Engineer: The binder covers a mostly helical surface, with some loop and a little strand, on a toxin from Paraburkholderia unamae, possibly just one domain of it.

The target sequence is MDASFVELSLFRVRRPDYLDDEEYRALQNELLVNPAKGDVIKHSGGLRKLRCKDSRRQKGKRGGLRVIYYYYWVGGTQFWMFYIYAKDEMDDLTSHEAKALGVMLDAEIERRIAK

The starting design, a 77-residue minibinder, is EKEKLDEEEIKRFLKKSRALVKHHEKYPELTDEASFDFLMMKRLFENLKKKYKDYPKVLKEIQSAFDELKKLKEKLQ

Modelled complex:
């Protein structure tokens, strides 16, 4: 199965703070094995939230990482990587924030997939 | 006494805020991204402001970075 990982700018600037290159590659392999592993985020238009270990910041008391992505399987496998955060830095996304992500997803779909 | 200062937390906020300003100066047409980015940074900013209430130099520094992002977002509207 051919697959590609498309990184949105916010994910790209944040990812090095949470996952080094080796940890990110492991995350990518996990998604390749199970593309639908993340839970669908209500009000986001199909974005998923994946929970993963915070190996670099997990020192007994930290929560894990949350990765926001979109899985697109029509015509091939693509993972659009939107956002990453640690649970100990902030609570889960609010409904307002999830809606804003959905608007951003729709704009990206319009730009990349057309129609 | 005062809340203990986590310098890495402050550095991460400043780095992300500055990177977002540069990104949206380069791509002003991505207004939906700018709105989302501002929303997320505002929540982080308010949390830091509350946490470091007793550190005026820290407050001034994070306020300056956030104000720059805010002005950019308003300009893109």
């Amino acid at each position: 199965m051919d697959a590609s990982f498309v990184e949105l700018s916010l994910f790209r600037v944040r990812r090095p703070d949470y996952l080094d290159d080796e940890e990110y590659r492991a995350l990518q392999n996990e998604l390749l094995v199970n593309p639908a592993k993340g839970d669908v985020i209500k009000h986001s238009g199909g974005l998923r939230k994946l929970r993963c270990k915070d190996s670099r910041r997990q020192k007994g008391k930290r929560g894990g990482l949350r990765v926001i992505y979109y899985y697109y399987w029509v015509g091939g496998t693509q993972f659009w990587m939107f956002y990453i955060y640690a649970k100990d830095e902030m609570d889960d996304l609010t409904s307002h924030e999830a809606k804003a992500l959905g608007v951003m997803l729709d704009a990206e779909i319009e730009r990349r997939i057309a129609k | 006494e005062k809340e203990k200062l986590d310098e890495e937390e402050i550095k991460r906020f400043l780095k992300k805020s500055r990177a977002l300003v540069k990104h949206h100066e380069k791509y002003p047409e991505l207004t939906d991204e700018a709105s989302f980015d501002f929303l997320m940074m505002k929540r982080l900013f308010e949390n830091l402001k509350k946490k470091y209430k007793d550190y005026p130099k820290v407050l001034k520094e994070i306020q300056s970075a956030f104000d720059e992002l805010k002005k950019l977002k308003e300009k893109l509207q």

What is the evidence for each mutation?

Analyst: Structures and binding changes are all computed rather than measured, reflecting how a model rates each variant's interface. Each is compared with the parent sequence, the best design so far.

Engineer: What does Met40His do in the binder's second helix?

Analyst: It scores below the parent sequence. Neither design is placed reliably on the target, so contacts cannot explain the drop.

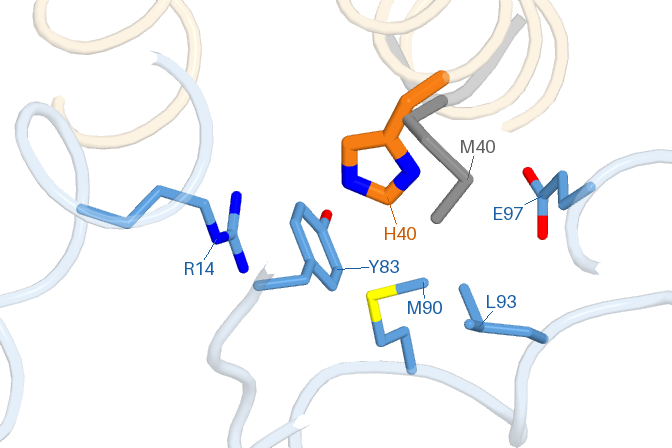
Met40His near target Tyr83, Met90 and Glu97, with the old side chain gray, the new one orange and target residues blue. Dashes in these pictures mark polar contacts in a single prediction; the text follows the consensus of the predictions, so the two can differ.

Engineer: And Phe36Val, on the same helix?

Analyst: The predicted effect is negative. A large aromatic ring gives way to a small branched side chain, and the docking remains uncertain.

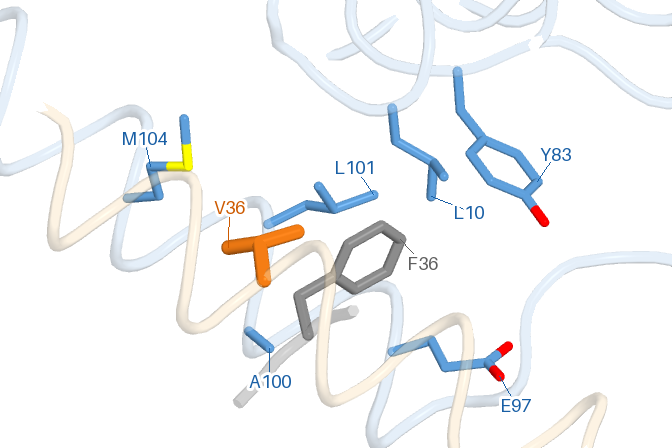
Phe36Val with target Leu10, Tyr83, Leu101 and Met104.

Engineer: How about Arg12His in the first helix?

Analyst: Computed binding goes down. Histidine is shorter and mostly uncharged, but there is no dependable pose to show whether that matters.

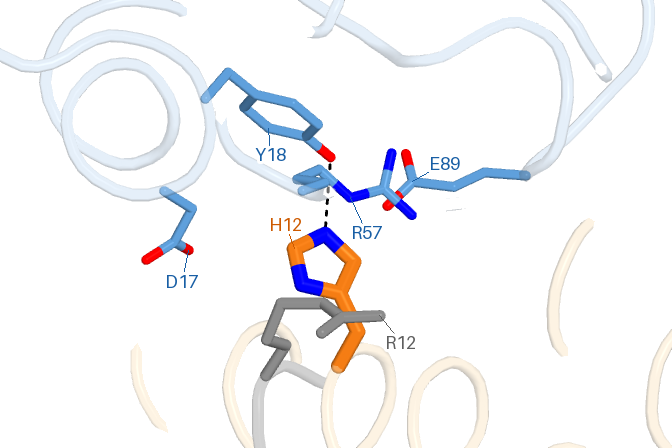
Arg12His with target Asp17, Tyr18, Arg57 and Glu89.

Engineer: What if Leu20Gln in the first helix accompanies Phe36Thr?

Analyst: The pair is computed to be unfavorable. Both replace hydrophobic side chains with polar ones. The placement stays unresolved, and neither can be blamed individually.

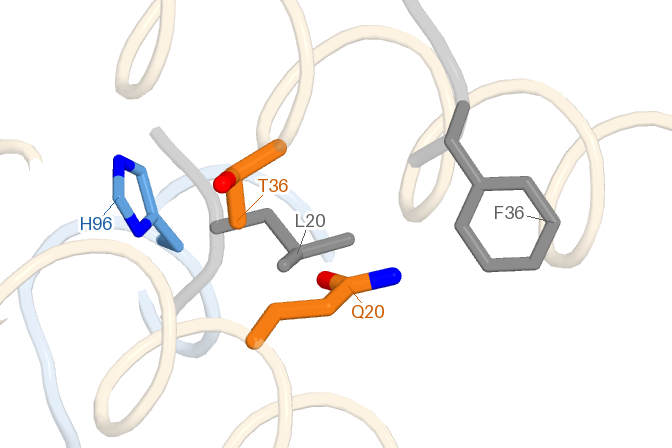
Leu20Gln and Phe36Thr with target His96, the old binder overlaid on the new pose.

Engineer: How does Glu33Met fare in the second helix?

Analyst: It is predicted to be deleterious. Trading an acid for a flexible hydrophobic chain leaves the binder's position in doubt.

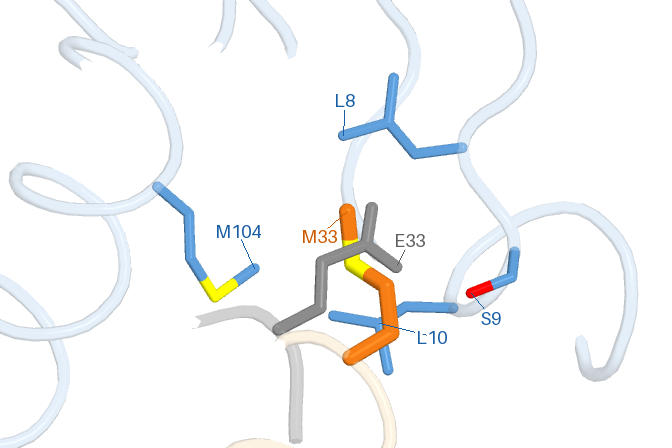
Glu33Met with target Leu8, Ser9, Leu10 and Met104.

Engineer: And Arg12Asn with Glu33Lys?

Analyst: This variant scores below the parent sequence. One charge is removed and another reversed, with no trustworthy interface to interpret.

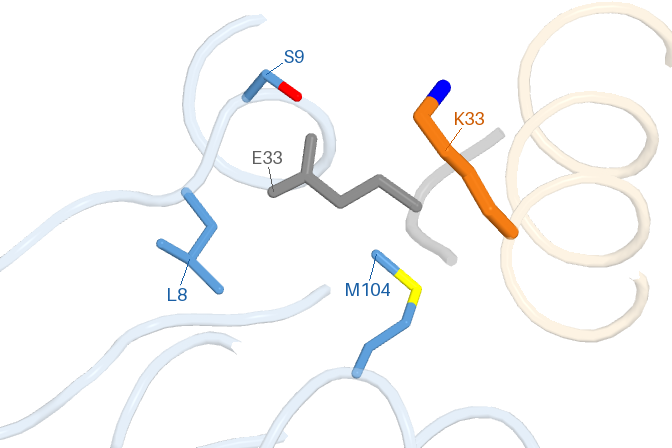
Glu33Lys with target Leu8, Ser9 and Met104.

Engineer: What about Phe36Ile with Leu39Glu, a helical turn apart?

Analyst: Computed binding falls. The helix loses a ring and gains a charge, but the uncertain docking leaves the cause open.

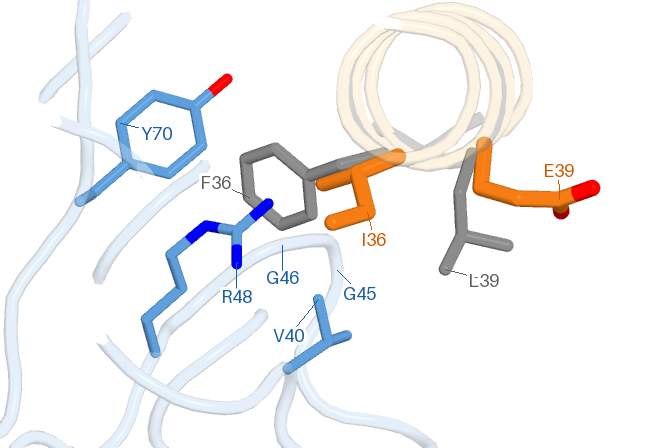
Phe36Ile and Leu39Glu with target Val40, Arg48 and Tyr70, the old binder overlaid on the new pose.

Engineer: What does Phe36Leu do alone?

Analyst: Its predicted effect is negative, again without a settled pose. Every replacement so far at binder position 36 is smaller and non-aromatic, so the ring may matter, though only valine and leucine test that in isolation.

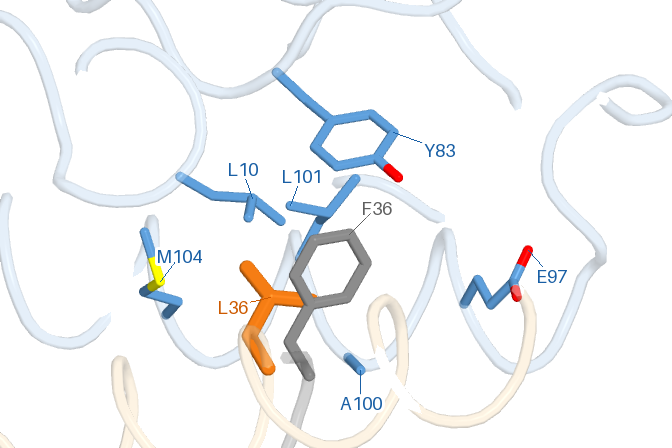
Phe36Leu with target Leu10, Tyr83, Leu101 and Met104.

Engineer: And Met40Ile?

Analyst: Computed binding goes up sharply, and this becomes the parent sequence. The binder now has a well-defined pose, with Ile40 resting against target Met90 and Glu97. Isoleucine is branched, less flexible than methionine and less polar than histidine, so it may seat better against Met90 and the carbon stem of Glu97.

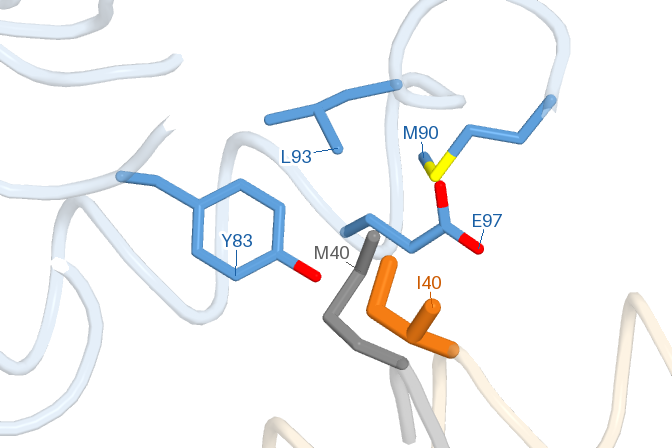
Met40Ile with target Tyr83, Met90, Leu93 and Glu97.

Engineer: What happens with Lys16Gln in the first helix?

Analyst: It scores far above the parent sequence and is carried forward. Lys16 forms a salt bridge with target Glu89, whereas Gln16 lies against target Val13 and Arg14 and hydrogen-bonds to Arg14 and Asp17. A neutral amide can both donate and accept hydrogen bonds, which plausibly suits this patch of mixed charge.

The change reaches further. Binder Arg12 leaves target Glu89 for Asp17, binder Lys15 pairs with Asp17, and binder Ala19 meets Val13, while binder Glu33 loses its packing against Ser9. The first helix seems to settle into a new position.

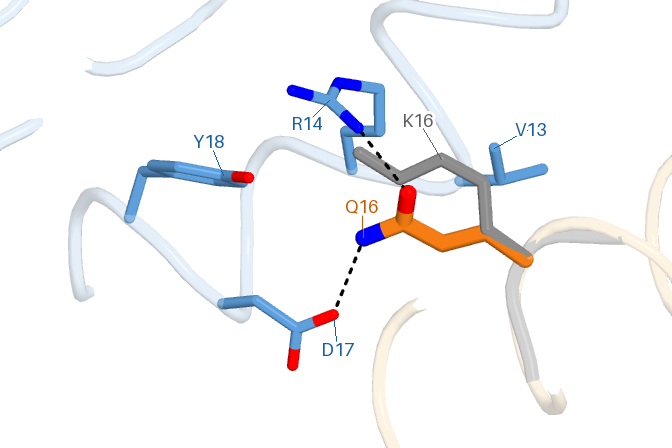
Lys16Gln with target Val13, Arg14, Asp17 and Tyr18, the old binder overlaid on the new pose.

Engineer: How does Arg43Tyr do in the second helix?

Analyst: It is computed to be unfavorable. Arg43 touches target Met90, hydrogen-bonds to the Asp92 backbone and forms a salt bridge with Glu97. Tyrosine keeps the Met90 contact and bonds to the Asp91 backbone instead, but cannot supply the salt bridge. This acidic stretch probably favors a positive charge.

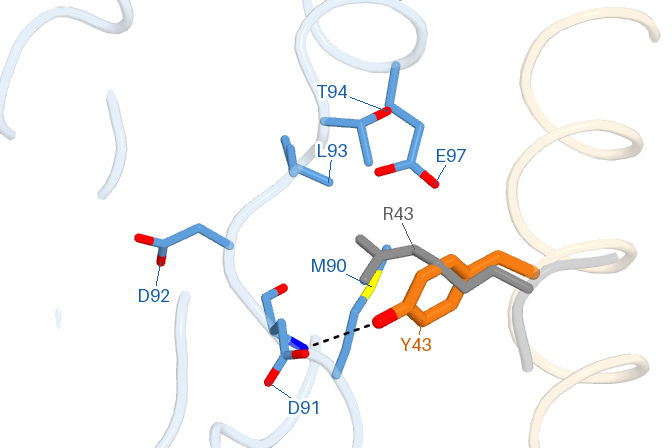
Arg43Tyr with target Met90, Asp91, Asp92 and Glu97.

Engineer: And Leu44Arg next door?

Analyst: The predicted effect is strongly negative. Leu44 sits against target Glu89 and Met90. Arginine retains Met90 and forms a salt bridge with Glu89, as binder Arg12 now does too, but it also comes close to positively charged target Arg14. Binder Gln16 loses its contact with Val13, and binder Asp32 its salt bridge with Arg111. Repulsion and a disturbed fit likely outweigh the new pairings.

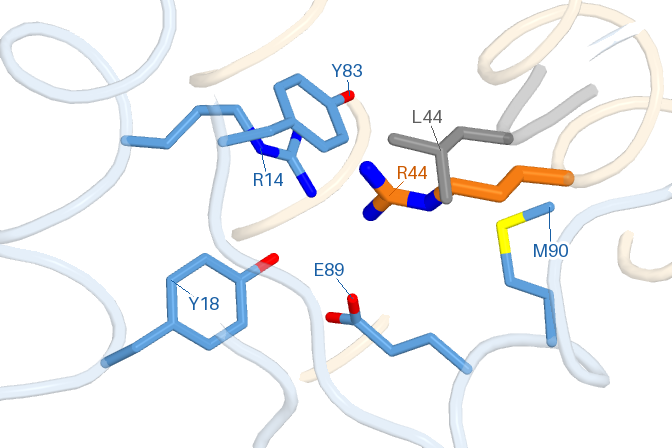
Leu44Arg with target Arg14, Glu89 and Met90.

Engineer: What about Ala19Trp in the first helix?

Analyst: It is predicted to be neutral, so the parent sequence stays. Alanine touches target Val13, while tryptophan also covers Ser9 and Arg12. However, binder Gln16 loses its hydrogen bond to Asp17, binder Leu20 its contact with Val13, and binder His23 its hydrogen bond to target Arg12. The gains and losses may cancel.

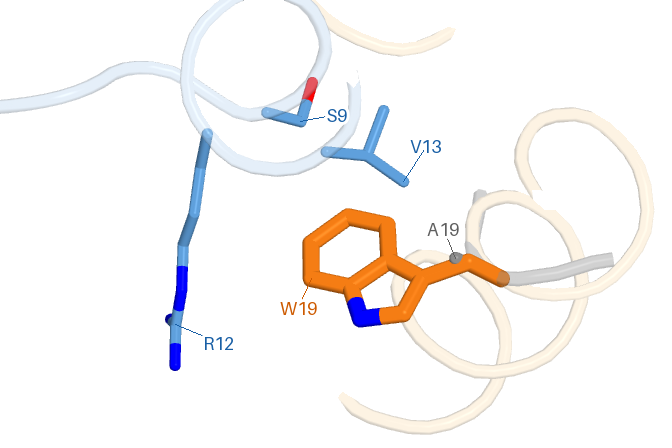
Ala19Trp with target Ser9, Arg12 and Val13.

Engineer: And Ala19Tyr together with Asp32Glu in the second helix?

Analyst: The pair is predicted to be beneficial and forms the new parent sequence. Tyr19 extends from target Val13 across Ser9 and Arg12. Glu32 keeps aspartate's salt bridge with target Arg111 and its contacts with Met104 and Ala107, and the longer chain also reaches Val103.

Elsewhere, binder Asp37 meets target Leu10, and binder Arg12 is no longer near the like charge of target Arg57. The Gln16 bond to Asp17 and the Leu20 contact with Val13 are lost, as with tryptophan. Broader coverage may explain the gain, but neither mutation appears alone, so neither takes the credit.

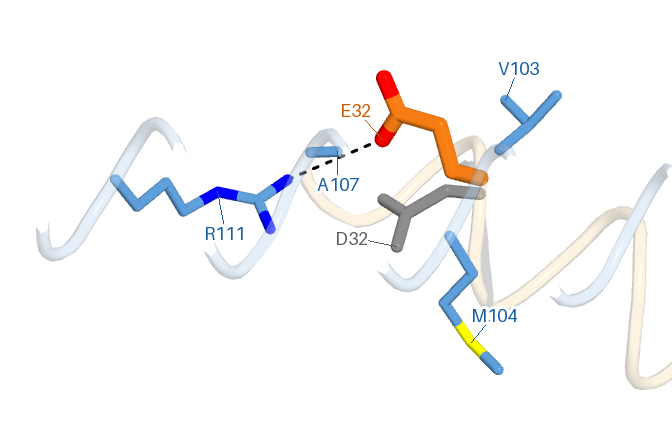
Asp32Glu with target Val103, Met104, Ala107 and Arg111.

Engineer: What does His23Tyr do in the first helix?

Analyst: Computed binding is about unchanged, and histidine stays. Either ring leans on target Ser9. Binder Leu30 gains a contact with Arg111 while Tyr19 loses one with target Arg12, apparently an even trade.

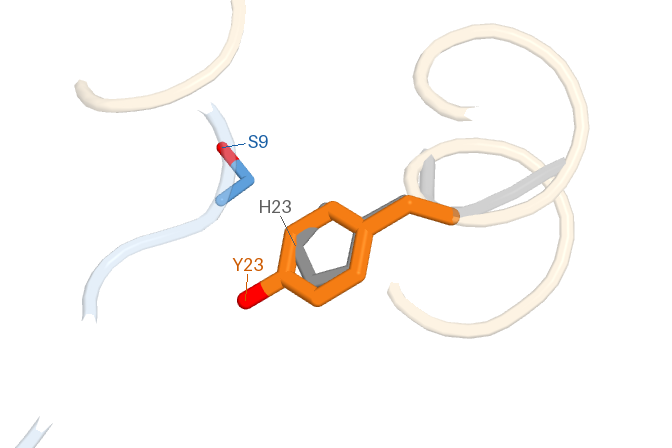
His23Tyr with target Ser9.

Engineer: How about Glu68Lys in the third helix?

Analyst: It scores level with the parent sequence and is not kept. Neither side chain makes lasting contact with the target, which probably explains why reversing the charge matters so little.

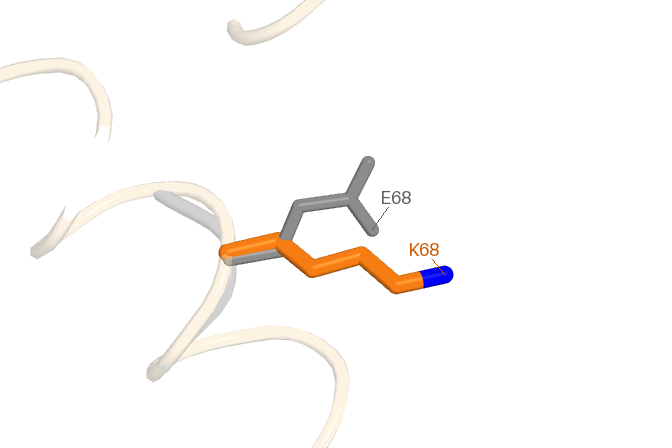
Glu68Lys, with no target residue near enough to draw.

Engineer: And Lys15Arg in the first helix?

Analyst: The predicted effect is neutral, so lysine remains. Both form a salt bridge with target Asp17, suggesting that either positive group serves.

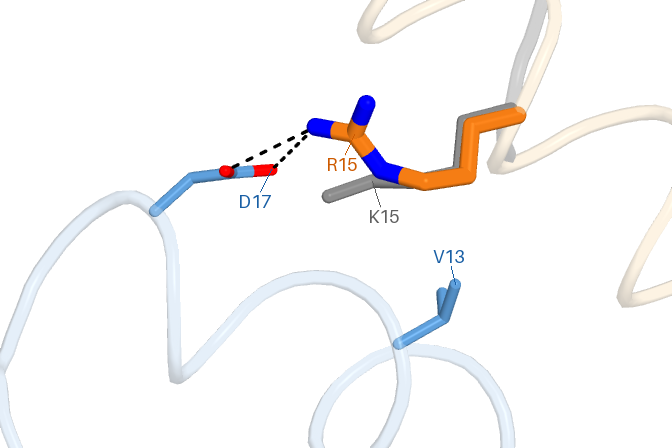
Lys15Arg with target Val13 and Asp17.

Engineer: What if Lys15Arg and His23Tyr are combined?

Analyst: Together they leave computed binding much the same, and the parent sequence stands. The contacts with target Asp17 and Ser9 persist, and binder Leu30 and Tyr19 make the same trade as with His23Tyr alone.

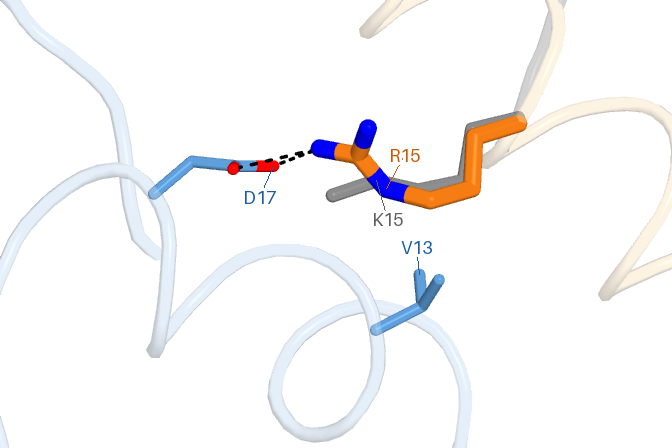
Lys15Arg in the combined variant, with target Val13 and Asp17.

Engineer: What about Leu39Phe in the second helix?

Analyst: It scores below the parent sequence. Leucine fits against target His96 and Glu97, while phenylalanine keeps only Glu97. Binder Phe36 loses target Ala100, Tyr19 loses target Arg12, and binder Arg12 nears the like-charged Arg57 again. The bulkier ring may shift the binder out of its fit.

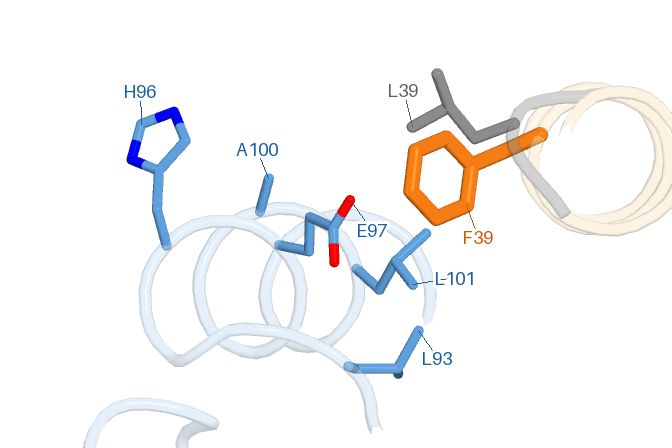
Leu39Phe with target His96, Glu97 and Ala100.

Engineer: Which design comes out best overall?

Analyst: The one carrying Lys16Gln, Ala19Tyr, Asp32Glu and Met40Ile. It scores far above the start, and its interface is predicted with confidence.

Its sequence is EKEKLDEEEIKRFLKQSRYLVKHHEKYPELTEEASFDFLIMKRLFENLKKKYKDYPKVLKEIQSAFDELKKLKEKLQ

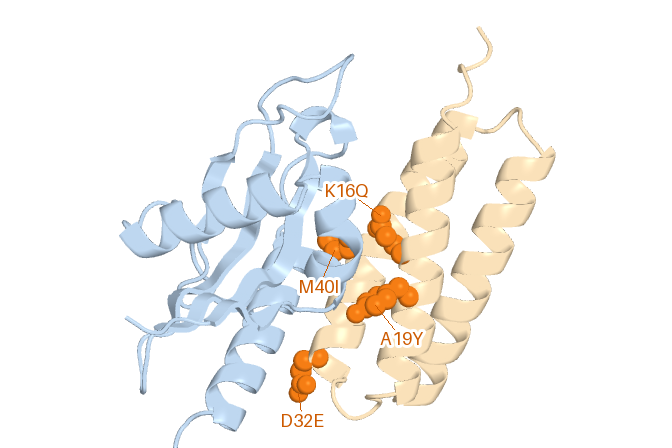
The final complex, with the target pale blue, the binder pale orange and side chains that differ from the start as orange spheres.

Engineer: So what does this target want from a binder?

Analyst: The predictions favor a hydrophobic center on the binder's second helix. Phe36 lies against target Leu10, Tyr83, Ala100, Leu101 and Met104. Branched Ile40 now sits against Leu10, Tyr83 and Glu97, and Leu39 against His96 and Glu97. Charged residues flank that center, with Arg43 pairing with target Glu97 and Glu32 with Arg111, while Glu33 and Asp37 hydrogen-bond to Ser9.

On the first helix, they favor neutral Gln16 against target Val13 and Arg14, and either lysine or arginine at 15 for Asp17. Tyr19, Leu20 and His23 cover the region around target Ser9, though tyrosine's benefit is seen only alongside Glu32.

They disfavor arginine at binder position 44 near target Arg14, trading the charge at 43 for tyrosine, phenylalanine at 39, and methionine or histidine at 40. Shrinking Phe36 also looks unfavorable, though that evidence comes from designs with uncertain poses.